The target is the tellurite resistance protein TerB from Flavobacteriaceae.

Target sequence: MLNSEKTANEFYQSLGKLFYAVAMADDEVRPAEVTRLRKYVRKYWLDVDGFEDEFHTDAAYQIEIVFDWLDDEEKGADHYFEEFKEFYTEHADKFTDKLKALILETAESIASSFAGTNRAEMLAIFKLKQLFNH

Starting nanobody sequence (each chain is numbered sequentially): EVQLVESGGGLVQPGGSLRLSCAASGYITSNFAFGWYRQAPGKGREFVAAIYKTTFTYYADSVKGRFTISRDNSKNTVYLQMNSLRAEDTAVYYCAAKDYDSYTPRYWGQGTQVTVSS

Predicted complex (target, then binder):
């Protein structure tokens, strides 16, 4: 999956869409969610195992960039979750357990761990877990 | 500080082409992303296209295959080549930029009008 520049770009772009969908699940992207995404990208996604060259470091910034640029007035969370789902379904056998775990951890960090009152973000995380179990 | 100045807008017939330019000045790092939004009268702002470095491009579905974003780093200029223009492409087009090395807000240009009309 990450061995092809085209597929690597599509992968990181699809993650940006997924994380935007999680953050936008209640129709509002909060500054804290942006901050958490940025920290996770810088800490975990810039050096995903096996790809420590300049291209993959630059490509991983796409997670944050796509998230930011999708924050506009025209499209909602469900649209972008479906775009991630399409990418995942096409490449499902390439998603390792380690990769799925990092994706889930990142999504959960974005959807505040104390957002028990934020049902929409909890449902988005539940949908993602269901997707990865099948 | 960064300033963005758009140019190249105008009146064009359906099926025609225009090329928009966005000249960026000020402190520009290699970790900037640039792009275009548009806003038609009475509608919300709509993402059009973005570019990061020279190779990472993103397009709204409504413009894929018709519009091409490119960047000339030596001139700090971003281009939007718009082909096969349609009436629904009529809008004010805004250049935008963001520095991913800092937490500063996105920079915006003043906008340039594109009108597609018979």

None of these binders was made or assayed; all structures and binding effects are computed.

## Trial 1: S102->D + R106->K

The CDR3 pair S102->D + R106->K is expected to strengthen the complex. K106 keeps the arginine's hydrogen bond to the target's D68 backbone, rests against target W69 and adds a salt bridge to D72. D102 only grazes target R38, and binder K98 loses its salt bridge to D68. The lysine's fit to this acidic patch may explain the gain, although neither substitution is isolated. Both enter the reference, the best design so far.

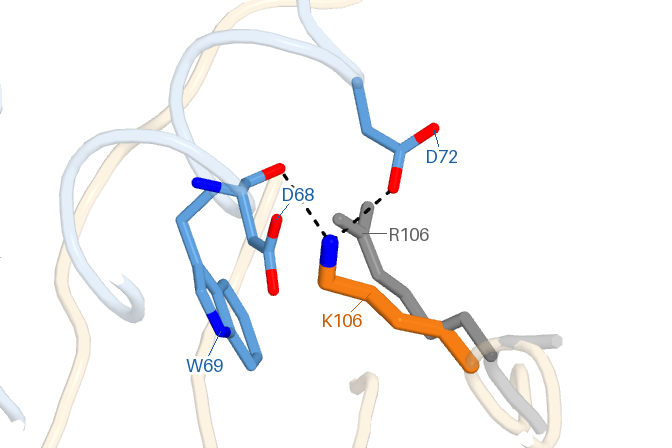
R106->K beside target D68, W69 and D72, with the old side chain gray, the new one orange and target residues blue. The close-ups each come from a single predicted structure, whose polar contacts are dashed; some don't hold up in repeat predictions, and the text doesn't count them.

## Trial 2: K98->S

Introducing K98->S into CDR3 decreases predicted affinity, so the reference stands. The lysine only brushes target D68, and the serine only brushes W69. The binder shifts, making new contacts elsewhere but losing those of its framework residues Y37 and R45 with target D72. K98 may help position the binder, though its slight direct contact explains little.

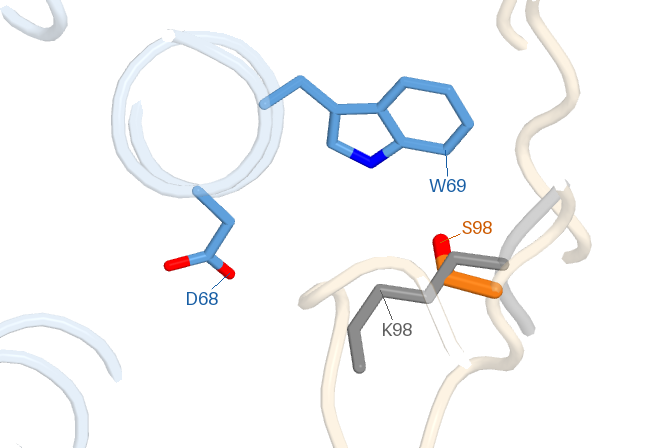
K98->S with target D68 and W69.

## Trial 3: A33->V

Variant A33->V is modelled as an improved binder and becomes the reference. In CDR1, the alanine lies against target I65, whereas the valine meets W69. The larger nonpolar side chain plausibly fills this hydrophobic site better. The pose also shifts, with binder R45 trading hydrogen bonds to target D72 and E74 for bonds to E73.

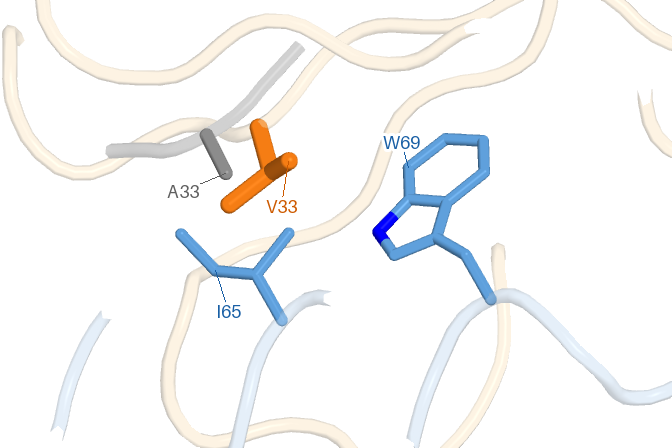
A33->V with target I65 and W69.

## Trial 4: Y58->F + Y103->W

Y58->F + Y103->W is expected to stabilize the complex, and both are carried forward. In CDR2, F58 retains the tyrosine's contacts with target Q13, K17, V66 and L70. In CDR3, Y103 touches only target V34, while the broader tryptophan also covers R38, E64 and D68. The pose adjusts, and binder V33 reaches target I65. The added coverage is a likely contributor, but the two effects cannot be separated.

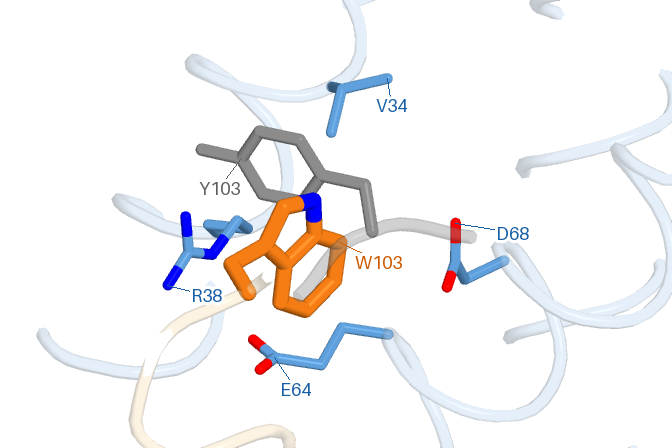
Y103->W with target V34, R38, E64 and D68, the old binder superposed on the new pose.

## Trial 5: G35->R + K106->Y

Introducing G35->R + K106->Y sharply lowers predicted affinity, and the reference is kept. Tyrosine loses the lysine's salt bridges to target D68 and D72 and finds no stable partner. In CDR1, R35 merely skims target I65, D68 and W69. The binder moves, and its V33 and Y37 leave W69. Lost charge pairing, crowding at the former glycine, or both could be responsible.

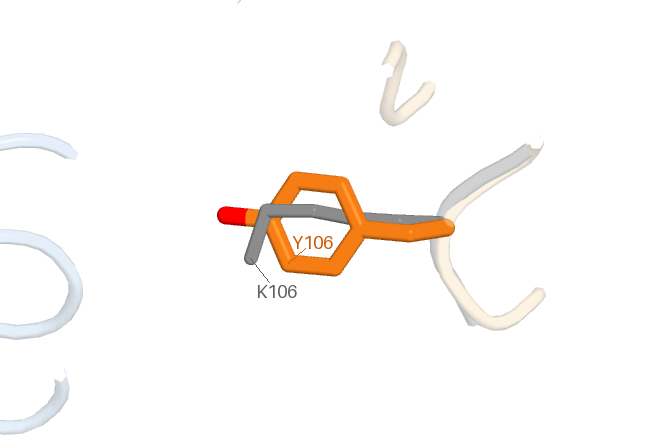
K106->Y, the old binder superposed on the new pose, with no target residue near enough to draw.

## Trial 6: F34->Q

Variant F34->Q behaves as a severely compromised binder in the model and is discarded. Either CDR1 residue makes only marginal contact with target W69, so direct contacts do not explain the loss. This position usually faces the nanobody core, where phenylalanine may support the loop. Binder Y37 and R45 also lose contacts with target D72.

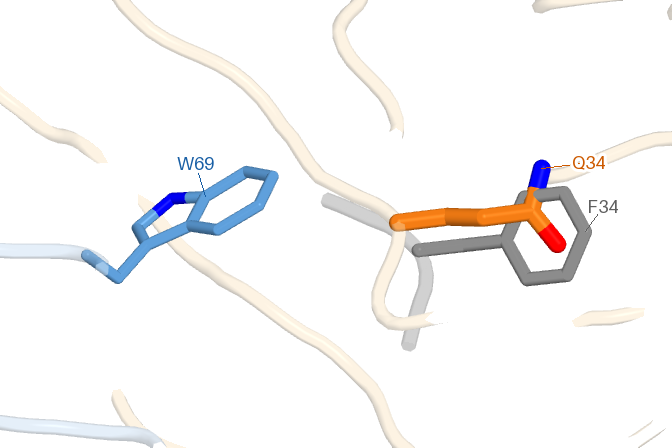
F34->Q with target W69.

## Trial 7: F56->L + Y100->K

F56->L + Y100->K is expected to weaken the complex greatly and is not adopted. In CDR2, F56 spans target N9, F55, D58, A59 and Q62, of which leucine retains only Q62. In CDR3, Y100 lies against target I65 and D68 and hydrogen-bonds to D68 and W69. In the shifted pose, K100 instead touches target Y61, bonds to R38 through its backbone and approaches the like-charged R42. Losing either ring could be costly.

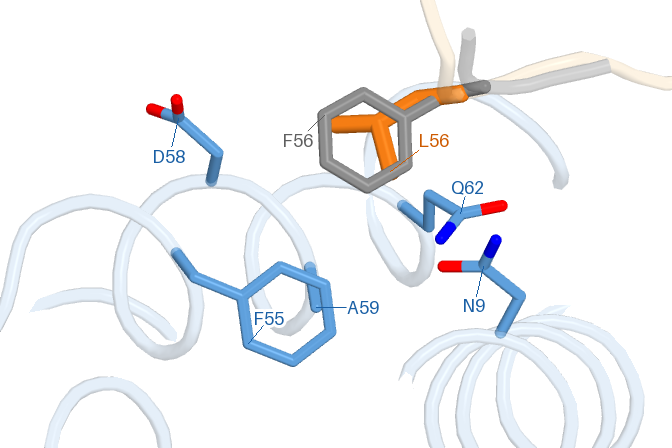
F56->L with target N9, F55, D58, A59 and Q62.

## Trial 8: Y52->N

Introducing Y52->N into CDR2 greatly reduces predicted affinity, leaving the reference unchanged. The tyrosine rests on target I65, a hydrophobic surface that a short polar amide would probably cover poorly. The variant cannot be placed reliably, so its contacts are unknown.

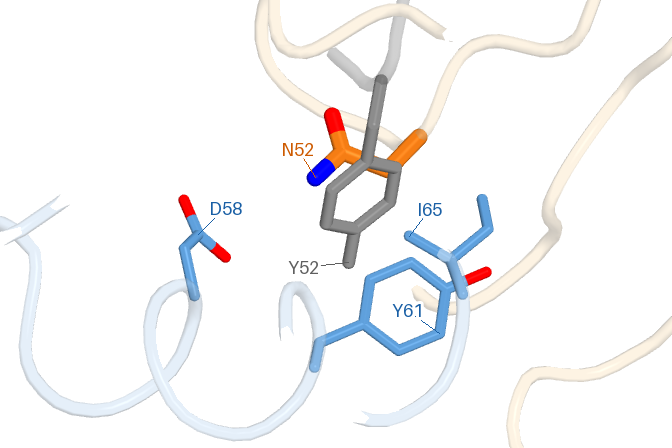
Y52->N with target D58, Y61 and I65.

## Trial 9: F34->R + F56->N

Variant F34->R + F56->N is predicted to be a far poorer binder and is dropped. No dependable binding mode emerges. Arginine puts a charge at a probably buried CDR1 position, while asparagine removes the ring that reaches from target N9 to Q62. Either could account for the result.

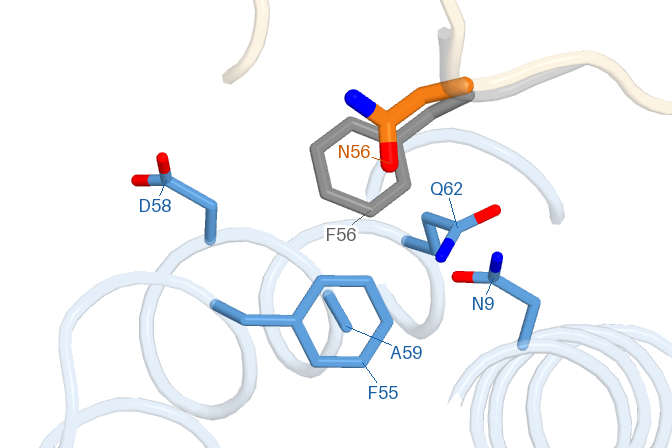
F56->N with target N9, F55, D58, A59 and Q62, the variant superposed on the reference pose.

## Trial 10: G35->P + Y100->E

G35->P + Y100->E is expected to destabilize the complex severely, and the reference holds. The variant's placement is uncertain. Glutamate would replace the tyrosine's packing and hydrogen bonds with a negative charge near target D68. Proline may also distort the binder's strand beside target W69.

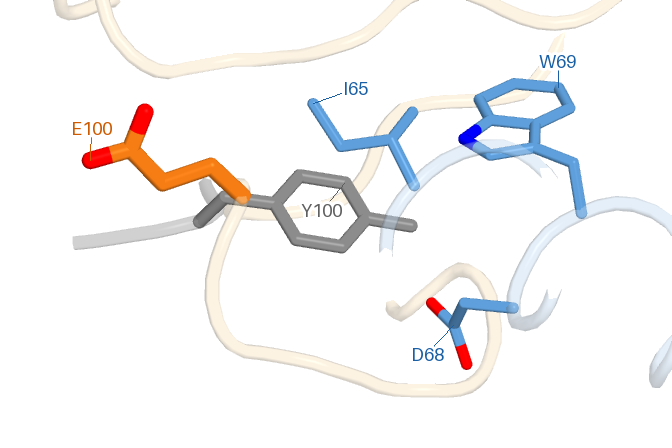
Y100->E with target I65, D68 and W69, the variant superposed on the reference pose.

## Trial 11: G35->Y + K53->P

Introducing G35->Y + K53->P causes a large drop in predicted affinity, and neither is retained. Y35 gains a hydrogen bond to target D72, while P53 in CDR2 loses the lysine's contact with target D58. The pose shifts, taking binder V33 off target I65 and W69 and breaking the bond from binder Y37 to the W69 backbone. The new bond apparently cannot offset these losses.

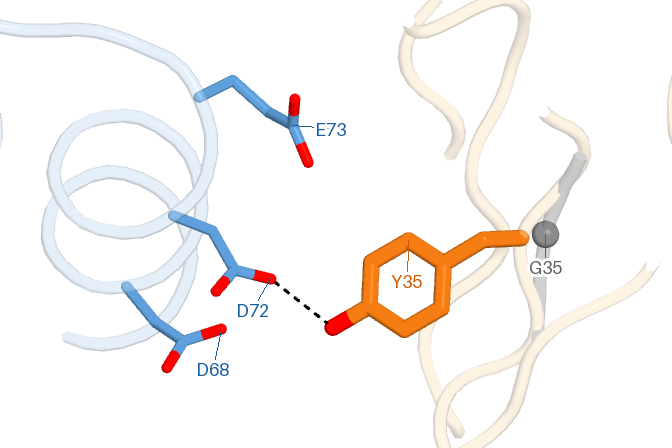
G35->Y with target D68, D72 and E73, the old binder superposed on the new pose.

## Trial 12: T57->S + W103->Q

Variant T57->S + W103->Q is modelled as a much weaker binder and is set aside. In CDR2, S57 preserves the backbone hydrogen bond to target Q13. Q103 keeps only target V34 from the tryptophan's footprint, and binder Y37 and R45 lose contacts with target D72 as the pose moves. The smaller footprint is the more evident cost, though the serine may contribute.

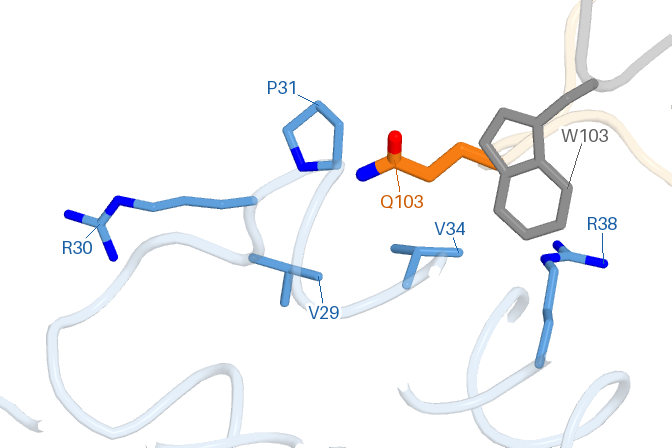
W103->Q with target V29, R30, P31, V34 and R38, the old binder superposed on the new pose.

## Trial 13: K98->R

K98->R is expected to weaken the complex substantially, so the lysine stays. In the current reference, K98 lies against target D68 and forms a salt bridge with it. Arginine preserves the charge yet yields no trustworthy pose, which suggests that size and shape also matter here.

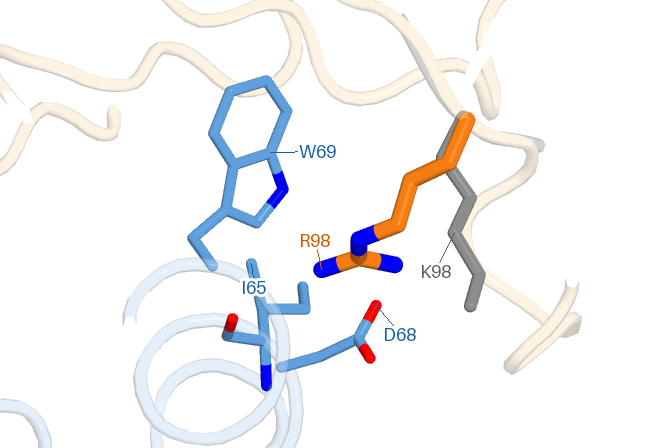
K98->R with target I65, D68 and W69, the variant superposed on the reference pose.

## Trial 14: G35->Y + A96->G

Introducing G35->Y + A96->G lowers predicted affinity steeply, and the reference remains. Y35 only brushes target I65, and G96 in CDR3 loses the alanine's contact with target W69. Binder V33 and Y37 also leave W69 in the altered pose. Removing the neighboring methyl group evidently does not make tyrosine acceptable at position 35.

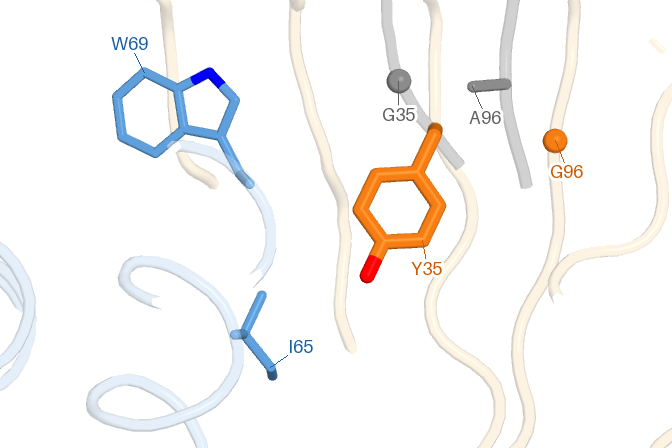
G35->Y + A96->G with target I65 and W69.

## Trial 15: F34->Y + Y52->N

Variant F34->Y + Y52->N is predicted to be a strongly impaired binder and is not kept. Its pose is unresolved. Y52->N, which removes the ring lying against target I65, has this effect alone, so the trial says little about the added hydroxyl at binder position 34.

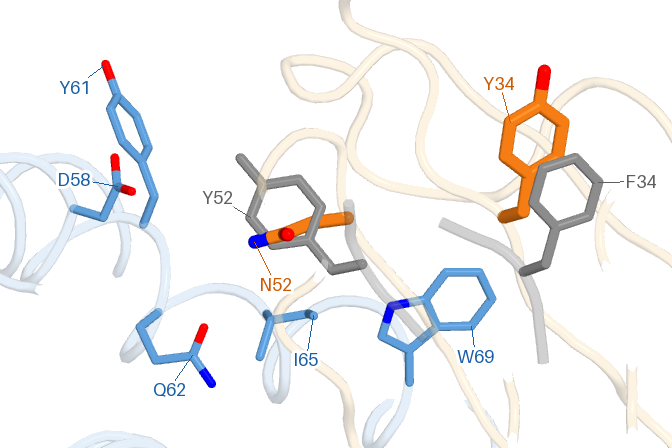
F34->Y + Y52->N with target D58, Y61, Q62, I65 and W69.

## Trial 16: F56->P + A97->G

F56->P + A97->G is expected to leave the complex far weaker and is rejected. Like leucine, P56 touches only target Q62. Position 97 in CDR3 grazes target W69 with either residue. The binder shifts, and its R45 loses a salt bridge to target E74. The missing ring is a plausible cause, but both substitutions could also alter loop shape.

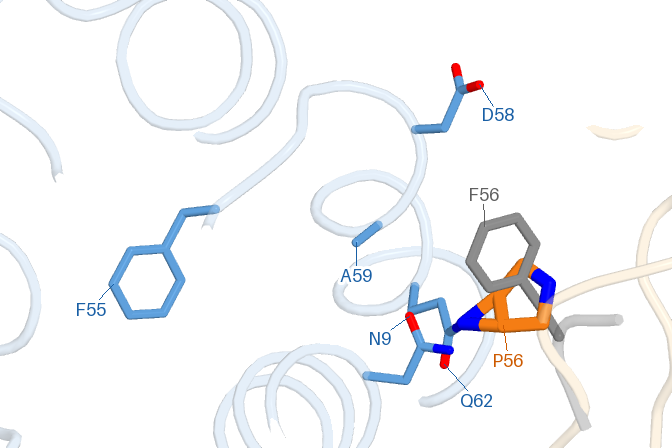
F56->P with target N9, F55, D58, A59 and Q62.

## Trial 17: K98->G + W103->R

Introducing K98->G + W103->R markedly decreases predicted affinity, and the reference is unchanged. Glycine gives up the salt bridge to target D68, and R103 retains only target V34. The pose moves, and binder Y37 and R45 again lose contacts with target D72. Both substitutions strip contacts from D68, so they may share responsibility.

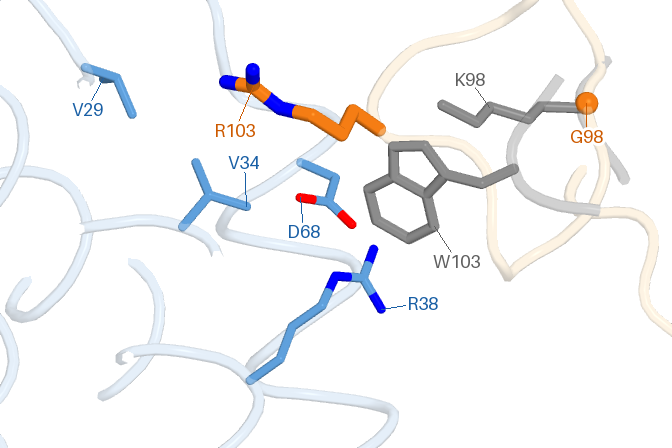
K98->G + W103->R with target V29, V34, R38 and D68, the old binder superposed on the new pose.

## Final design

The best design is that of trial 4, carrying A33->V + Y58->F + S102->D + Y103->W + R106->K. It is predicted to bind far better than the starting nanobody, with a confidently modelled interface.

Final sequence: EVQLVESGGGLVQPGGSLRLSCAASGYITSNFVFGWYRQAPGKGREFVAAIYKTTFTFYADSVKGRFTISRDNSKNTVYLQMNSLRAEDTAVYYCAAKDYDDWTPKYWGQGTQVTVSS

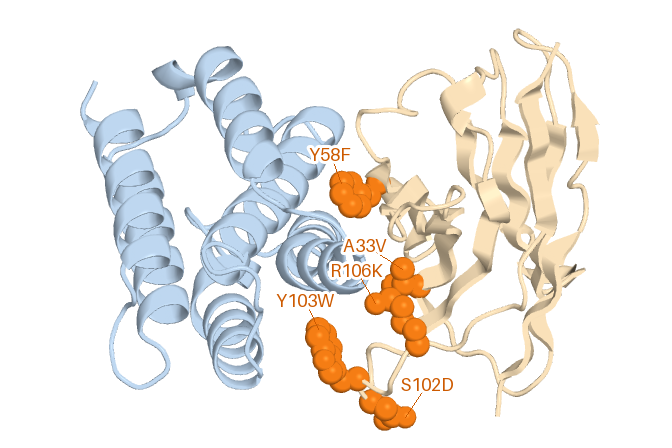
The final complex, with the target pale blue, the binder pale orange and side chains that differ from the start as orange spheres.

## What the predictions favor

The predictions favor close nonpolar packing around target I65 and W69, supplied by binder V33, Y37, F47, A50, Y52 and A96. Valine is preferred over alanine at position 33, and tyrosine over asparagine at 52. Aromatic binder residues extend this surface: F56 over target N9, F55, D58, A59 and Q62; F58 over Q13, K17, V66 and L70; Y100 against I65 and D68; and W103 across V34, R38, E64 and D68.

The target's acidic residues are best matched by positive side chains. Binder K98 pairs with D68, K106 with D68 and D72, and framework R45 with E74. At position 98, lysine outperforms both serine and arginine.

The models argue against replacing the binder's aromatic residues at 56, 100 and 103 with smaller or charged ones, putting bulk or proline at G35, and adding prolines to CDR2, although this evidence comes entirely from paired substitutions. They also favor keeping binder F34, which hardly contacts the target but may hold the binding surface in shape.